Shaping a minibinder for a Hymenobacter STAS domain

An arginine stands on one helix of this target, a positive charge beside a greasy patch of valine, cysteine and leucine. The target is a STAS domain-containing protein from Hymenobacter, and the binder is a helical minibinder of 93 residues. All structures here are computed, and each mutation's effect is inferred from a model's assessment of the interface, not measured.

Target sequence: MSATLNSVGTSRPAISALTPIDLDTVDAIQAIRTLAQQPEHARSNFLVDCSQLKCLRSLGVSYVVSQLLLLHQSGSGVWLCNVSPVLKRCLKLLRLDSLFRSV

Starting binder: SEFKEFIKKYSKSIDKLIEQFEENIEENEKELEKAKSEEDKYVYKVAIGFSKYFVKQLKKMKNAGENEEEYLEIDPKQFPFFKELIKVLLKKQ

In silico complex, binder last:
């Protein structure tokens, strides 16, 4: 449970409110543009499933990290699930692990 | 402009961040030379590459903030991204 439990409750959406994104089928810019066409929610929370991403293997961790940062830059929350140990190590070495939340 | 004001306000902090990442790059390059597994080699290569890119962008931002006129190598769409990243990394220190 840890130190993240109640100190940040102001921006913790329900899991069902997260917008899933598959980085193998759409890039971050496309996802941001699609959500910008929805006028009721200019800011969103993305759920990125990191399991079995082909782009992680073919384009590398740097590509995936860049996509996650673009989503974060848009002002959206970025939530990760199924983060591999390799990706987690890379995020930590880059000091980016606090930008993204795990489910 | 907002960009110039940000660079002026955080100039010393940006220099410190550049120095820290340059030291981190050197450390990771040493670890890469010692790495035995393909996973470790990959992880260190990624960290080095991204860190070098980030240092390059930080230096470009400082130059553009100081030499306003024309040499703007930073894509304006990228400024909000680097602004946020700088703030997050400075909090981690």
């Amino acid at each position: 449970m840890s130190a993240t439990l109640n100190s940040v409750g102001t921006s913790r959406p329900a899991i069902s409110a997260l917008t899933p994104i598959d980085l193998d089928t759409v890039d971050a810019i496309q996802a941001i543009r699609t959500l910008a066409q929805q006028p009721e929610h200019a800011r969103s929370n993305f759920l990125v499933d990191c399991s079995q991403l082909k782009c992680l293997r073919s384009l590398g961790v740097s590509y995936v990290v860049s996509q996650l940062l673009l989503l974060h830059q848009s002002g959206s929350g970025v939530w990760l699930c199924n983060v591999s140990p390799v990706l987690k190590r890379c995020l930590k070495l880059l000091r980016l692990d606090s930008l993204f939340r795990s489910v | 402009s907002e960009f110039k004001e940000f660079i002026k306000k955080y100039s010393k902090s940006i220099d410190k961040l550049i120095e820290q990442f340059e030291e981190n790059i050197e450390e990771n390059e040493k670890e890469l030379e010692k790495a035995k597994s393909e996973e470790d080699k990959y992880v260190y290569k990624v960290a080095i590459g991204f860190s070098k890119y980030f240092v390059k962008q930080l230096k470009k931002m400082k130059n553009a903030g100081e030499n306003e006129e024309e040499y703007l190598e930073i894509d304006p769409k990228q400024f909000p991204f680097f602004k946020e990243l700088i703030k997050v990394l400075l909090k981690k220190q």

That arginine is the target's Arg89. Each mutant is compared with the parent sequence, meaning the best design up to that point.

Do Glu39 to Ile, Pro80 to Asn and Glu84 to Gln together improve the binder's affinity? No, predicted affinity drops, and the model cannot place the mutant reliably. In the parent, Glu39 on the second helix lies against the target's Val86 and forms a salt bridge with Arg89, while Pro80 and Glu84 on the fourth only graze the target's Gln73 and His72. The lost charge is a plausible cause, though the mutations are not separated.

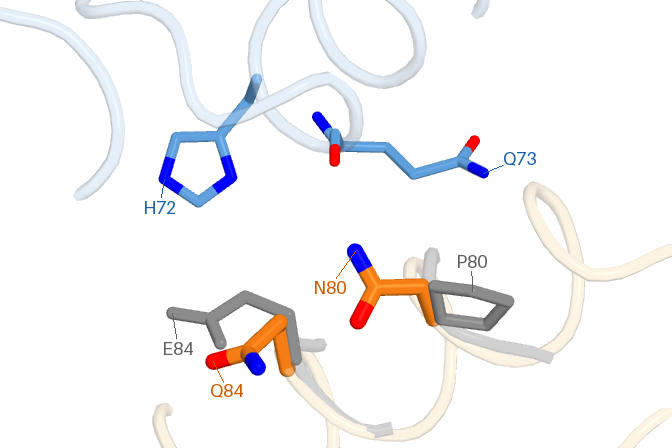
Glu84 to Gln and Pro80 to Asn, overlaid on the parent's pose near the target's His72 and Gln73, with old side chains gray, new ones orange and target residues blue. Only one of the repeated predictions is pictured each time, with dashes for its possible hydrogen bonds; only those that persist from model to model count as bonds in the text.

Could Phe21 to Tyr cost the binder some of its grip? No, the modelled grip tightens. Phe21, on the first helix, only brushes the target's Leu94. Tyrosine hydrogen-bonds to that residue's backbone and rests against Arg95, so the added hydroxyl appears to turn a marginal contact into an anchor. This mutant becomes the parent.

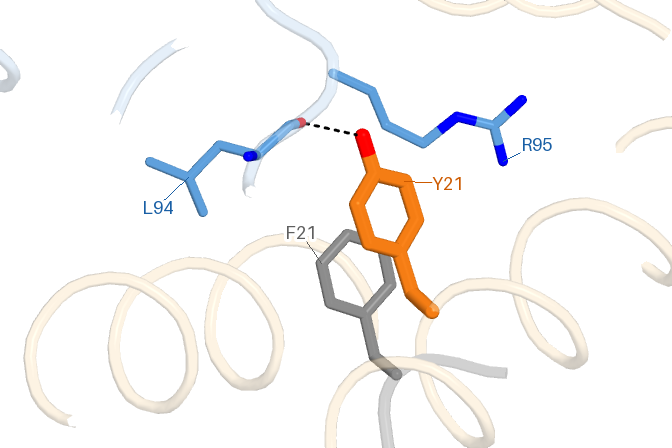
Phe21 to Tyr beside the target's Leu94 and Arg95.

Does Tyr42 to Phe reduce affinity? Yes, the prediction is lower, with no dependable pose. Tyr42, on the second helix, sits against the target's Val61 and Val86 and hydrogen-bonds to the Val61 backbone. Phenylalanine keeps the ring but lacks the hydroxyl, which suggests that this bond matters.

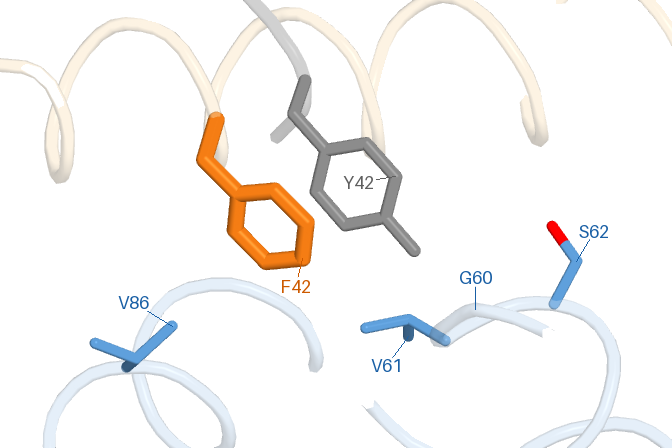
Tyr42 to Phe near the target's Val61, Ser62 and Val86.

Is binding better after Val46 to Gly with Lys92 to Tyr, or not? It is predicted to be worse. Val46, on the second helix, touches the target's Cys90, whereas glycine only skims Val61 and Ser62. Lys92, in the binder's tail, gives up a salt bridge with the target's Asp97 for a tyrosine contact with Ser98. New hydrogen bonds from Tyr42 to the target's Leu56 and from Phe50 to its Ser62 apparently do not compensate.

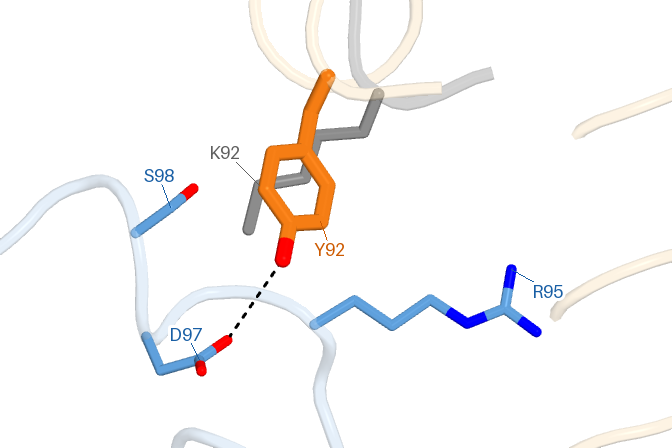
Lys92 to Tyr near the target's Asp97 and Ser98, with the parent overlaid on the mutant's pose.

Would swapping the parent for a mutant with Glu39 to Ser and Asp40 to Ile be an improvement? No, it is a large predicted setback, and no reliable pose emerges. Both acids pair with the target's Arg89 in the parent. Their neutral replacements cannot, probably leaving that charge without a partner.

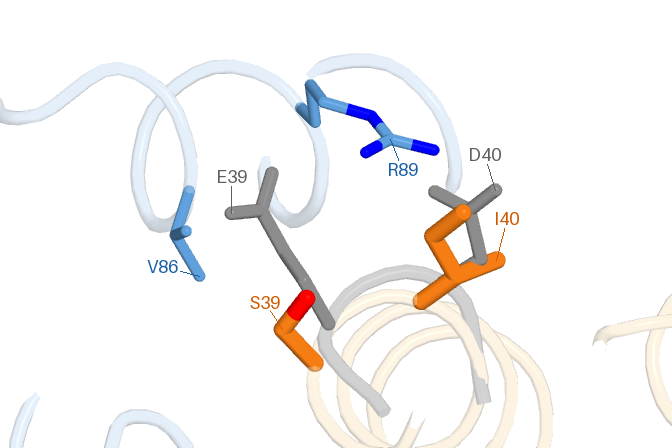
Glu39 to Ser and Asp40 to Ile, overlaid on the parent's pose by the target's Val86 and Arg89.

Do Phe50 to Tyr and Phe54 to Asn improve affinity? No, computed affinity falls sharply, and the placement becomes uncertain. On the parent's second helix, Phe50 nestles among the target's Ser62, Val65, Leu69 and Leu94, and Phe54 meets Leu96. Both mutations bring polar groups to a largely oily surface, and either could be responsible.

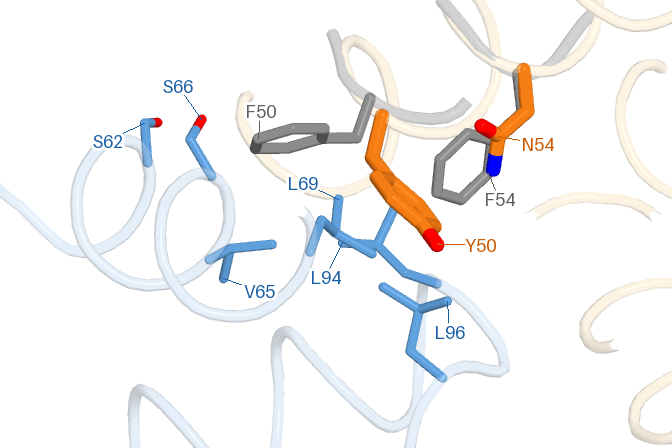
Phe50 to Tyr and Phe54 to Asn, overlaid on the parent's pose near the target's Val65, Leu69, Leu94 and Leu96.

Could Tyr42 to Leu cost the binder some grip? Yes, the predicted grip loosens greatly, with no trustworthy pose. Leucine is hydrophobic enough for the target's Val61 and Val86, but it has neither tyrosine's reach nor a way to bond to the Val61 backbone.

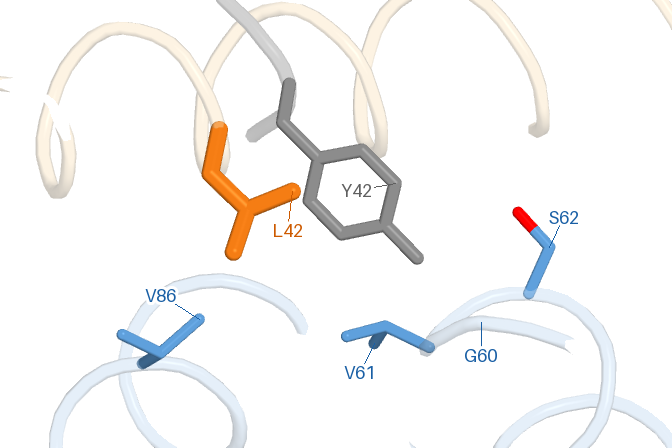
Tyr42 to Leu near the target's Val61, Ser62 and Val86.

Does Asp40 to Phe reduce affinity? Yes, by a large margin in the model, which finds no convincing pose. This mutation removes a salt bridge to the target's Arg89 while leaving Glu39 intact. One acid seems insufficient, although the bulky ring may do harm of its own.

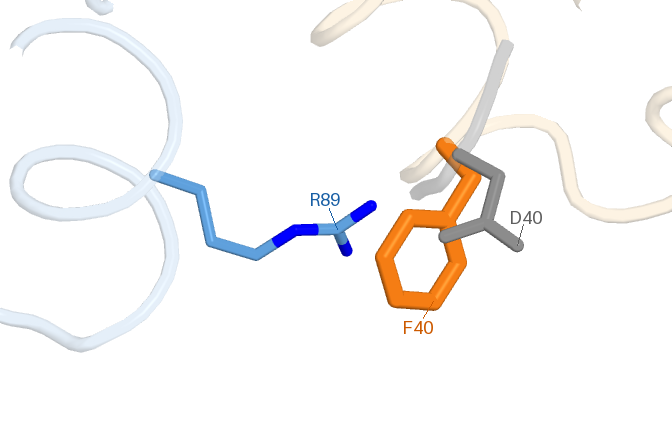
Asp40 to Phe, overlaid on the parent's pose beside the target's Arg89.

Is binding better after Tyr42 to Met? No, it is expected to be far worse, and the pose is unresolved. Methionine is long and flexible, but like phenylalanine and leucine it cannot donate a side-chain hydrogen bond to the target's Val61. Hydrophobic bulk alone appears inadequate here.

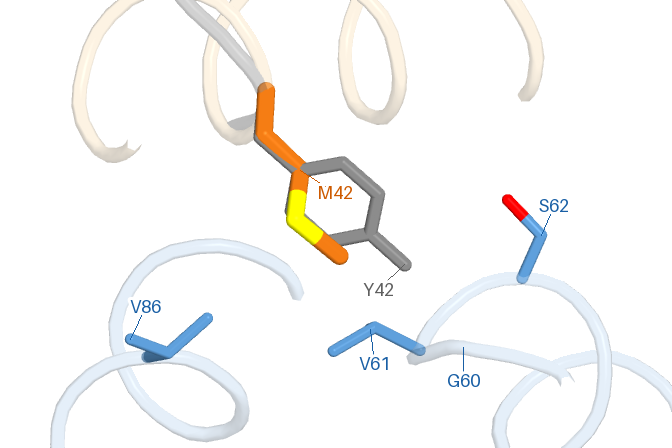
Tyr42 to Met, overlaid on the parent's pose near the target's Val61 and Val86.

Would a mutant with Asn24 to Ile and Val88 to Gly improve on the parent? Yes, it is a predicted improvement. On the first helix, position 24 trades a hydrogen bond to the target's Leu93 backbone for contact with Arg95, whose long aliphatic stem can suit isoleucine. On the fourth, Gly88 keeps only a trace of valine's contact with the target's Leu99. These contacts do not clearly explain the gain. Both mutations enter the parent.

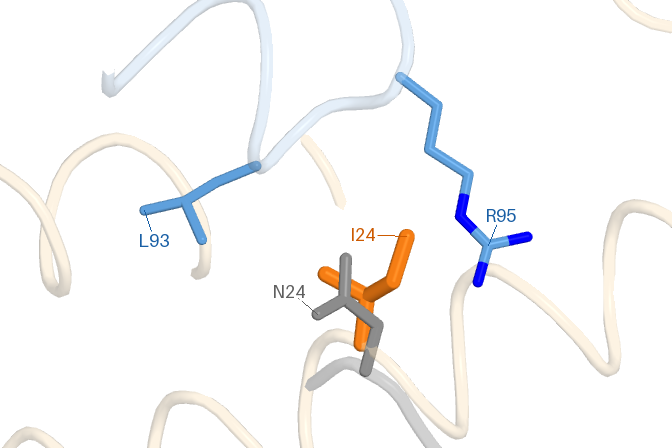
Asn24 to Ile beside the target's Leu93 and Arg95.

Do Phe50 to Ala and Phe81 to Ile improve affinity? No, modelled affinity drops. Alanine still touches the target's Ser62 and Leu94 but loses Val65 and Ser66. On the fourth helix, Ile81 meets the target's Leu70 in place of Leu69 and Gln73, and elsewhere Tyr42 loses its packing against Val61. The smaller side chains probably cover this surface less well.

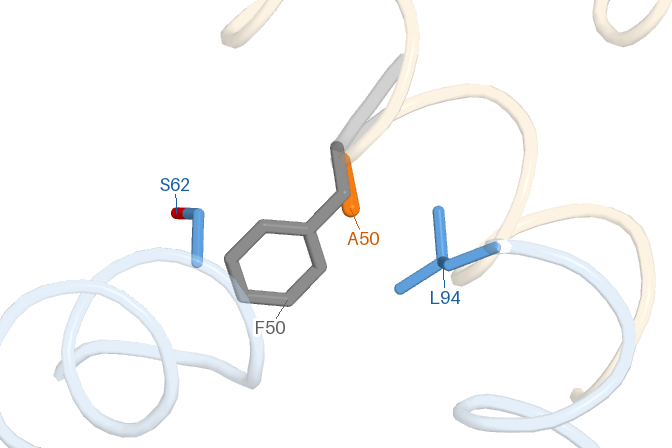
Phe50 to Ala near the target's Ser62 and Leu94, with the parent overlaid on the mutant's pose.

Could Tyr42 to Phe cost the present parent some grip? Yes, the computed grip loosens greatly. The ring stays against the target's Val86, but both the hydrogen bond and the packing with Val61 disappear. The hydroxyl may therefore position the ring as well as supply a bond.

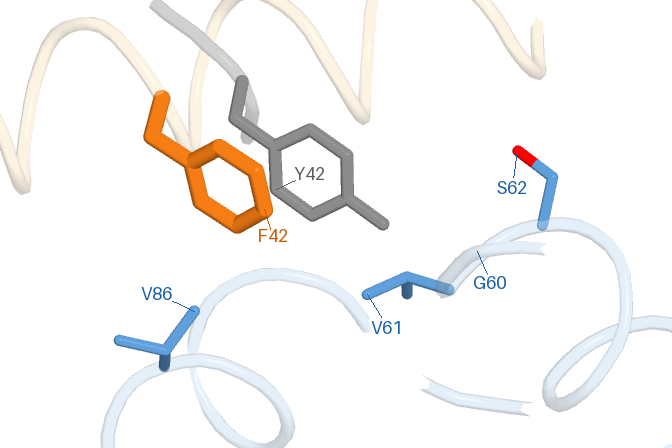
Tyr42 to Phe near the target's Gly60, Val61 and Val86.

Do Val46 to Gly, Gln78 to Glu and Glu84 to Gly reduce affinity? No, they raise predicted affinity greatly. Position 46 gives up the target's Cys90 and just brushes Val61. On the fourth helix, position 84 goes from packing against the target's Gln73 to grazing it and Leu70, and position 78 has no stable contact before or after. The binder shifts, so that Glu23 pairs with the target's Arg95, Ile24 reaches Leu94, and Tyr42 bonds to the Leu56 backbone.

Removing side chains may let the helices settle into a better fit. No single mutation can take the credit, especially as Val46 to Gly also appears in the weaker mutant with Lys92 to Tyr. All three carry forward.

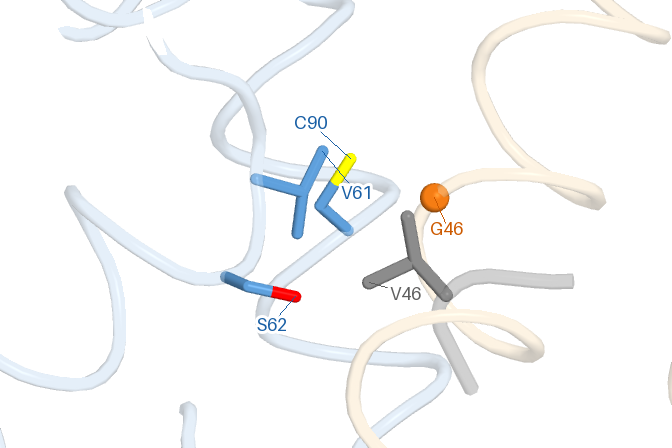
Val46 to Gly near the target's Val61, Ser62 and Cys90.

Is binding better after Gly46 to Ser, Phe50 to Ala and Gly88 to Ala? No, the prediction is worse. Ser46 presses on the target's Val61, Ala50 loses Val65 and a backbone hydrogen bond to Ser62, and Ala88 lacks glycine's backbone bond to His72. The binder's Tyr53 and Phe54 gain contacts, but the Glu23 salt bridge, the Ile24 contact with Leu94 and the Tyr42 bond to Leu56 vanish, suggesting that the improved fit is disturbed.

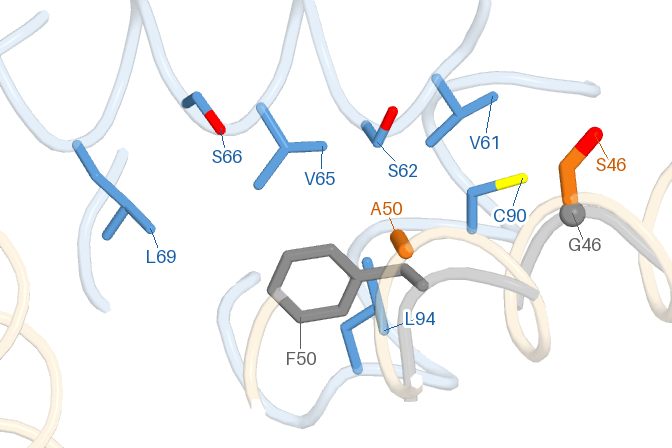
Phe50 to Ala and Gly46 to Ser near the target's Val61, Ser62, Val65 and Leu94.

Would swapping in Gly88 to Tyr be an improvement? No, it is a modelled setback. Tyrosine packs against the target's Leu99 and bonds to its backbone, replacing the bond to His72, and the binder moves. Gln20 and Lys92 gain hydrogen bonds to the target's Arg95, but Glu23 and Glu27 lose their salt bridges to it, and Ile24 leaves Leu94. A good local contact seems to come at the expense of the wider interface.

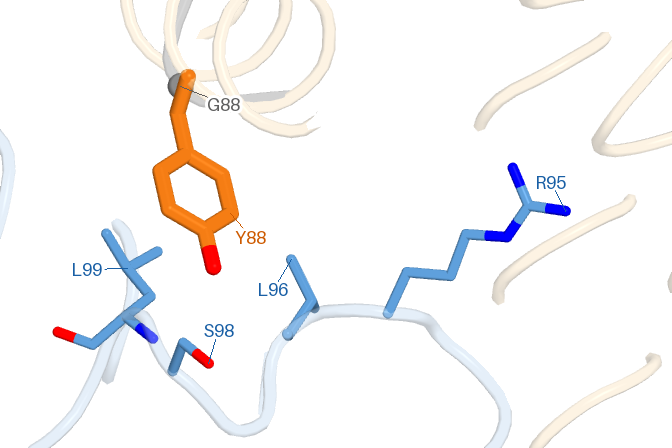
Gly88 to Tyr near the target's Arg95 and Leu99, with the parent overlaid on the mutant's pose.

Do Glu23 to Gln, Glu27 to Ile and Val43 to Trp improve affinity? No, predicted affinity plunges, and no secure pose remains. The first two remove the acids that pair with the target's Arg95. The third puts a large ring where the second helix's valine fits against the target's Val86, Arg89 and Cys90. Lost charge, crowding or both could explain the result.

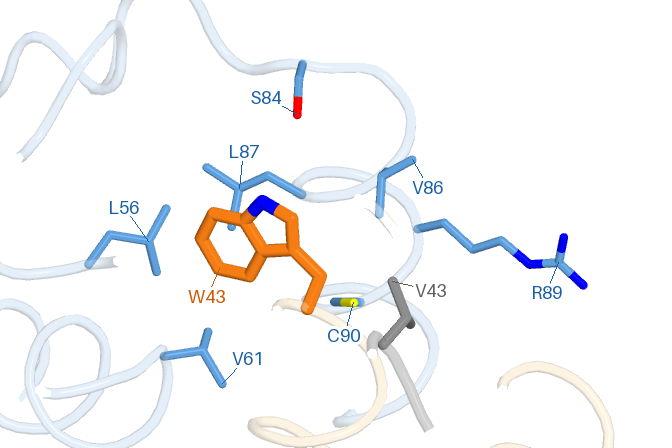
Val43 to Trp near the target's Val86, Arg89 and Cys90.

The best design overall carries Phe21 to Tyr, Asn24 to Ile, Val46 to Gly, Gln78 to Glu, Glu84 to Gly and Val88 to Gly. It is predicted to bind far better than the starting binder, with a confidently modelled interface.

Final binder: SEFKEFIKKYSKSIDKLIEQYEEIIEENEKELEKAKSEEDKYVYKGAIGFSKYFVKQLKKMKNAGENEEEYLEIDPKEFPFFKGLIKGLLKKQ

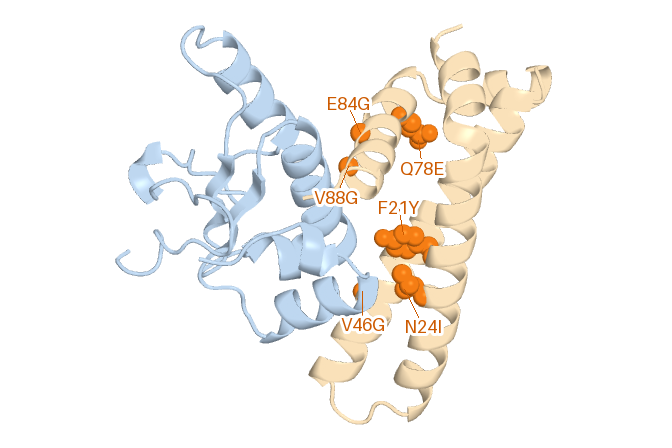
The final complex, with the target pale blue, the binder pale orange and side chains that differ from the start as orange spheres.

What does this target want from a binder? The predictions favor acids facing both arginines, with the binder's Glu39 and Asp40 at Arg89 and its Glu23 and Glu27 at Arg95, though only Asp40 is mutated alone. The clearest preferences are for tyrosine at binder positions 21 and 42, where a ring packs while its hydroxyl can reach the target's backbone.

Between these anchors, the favored design lays the binder's Ile24, Val43, Tyr44, Ala47 and Phe50 over the target's hydrophobic surface around Val65, Val86, Cys90, Leu93 and Leu94. Its Phe81, Leu85 and Leu89 cover the target's Leu69 and Leu70. Glycine at binder positions 46, 84 and 88 seems to leave room for this fit, with direct support only at 88. The predictions argue against neutralizing the acids, removing the Tyr42 hydroxyl or putting a bulky ring at 88 and, less certainly, against shrinking Phe50, making it more polar or enlarging Val43.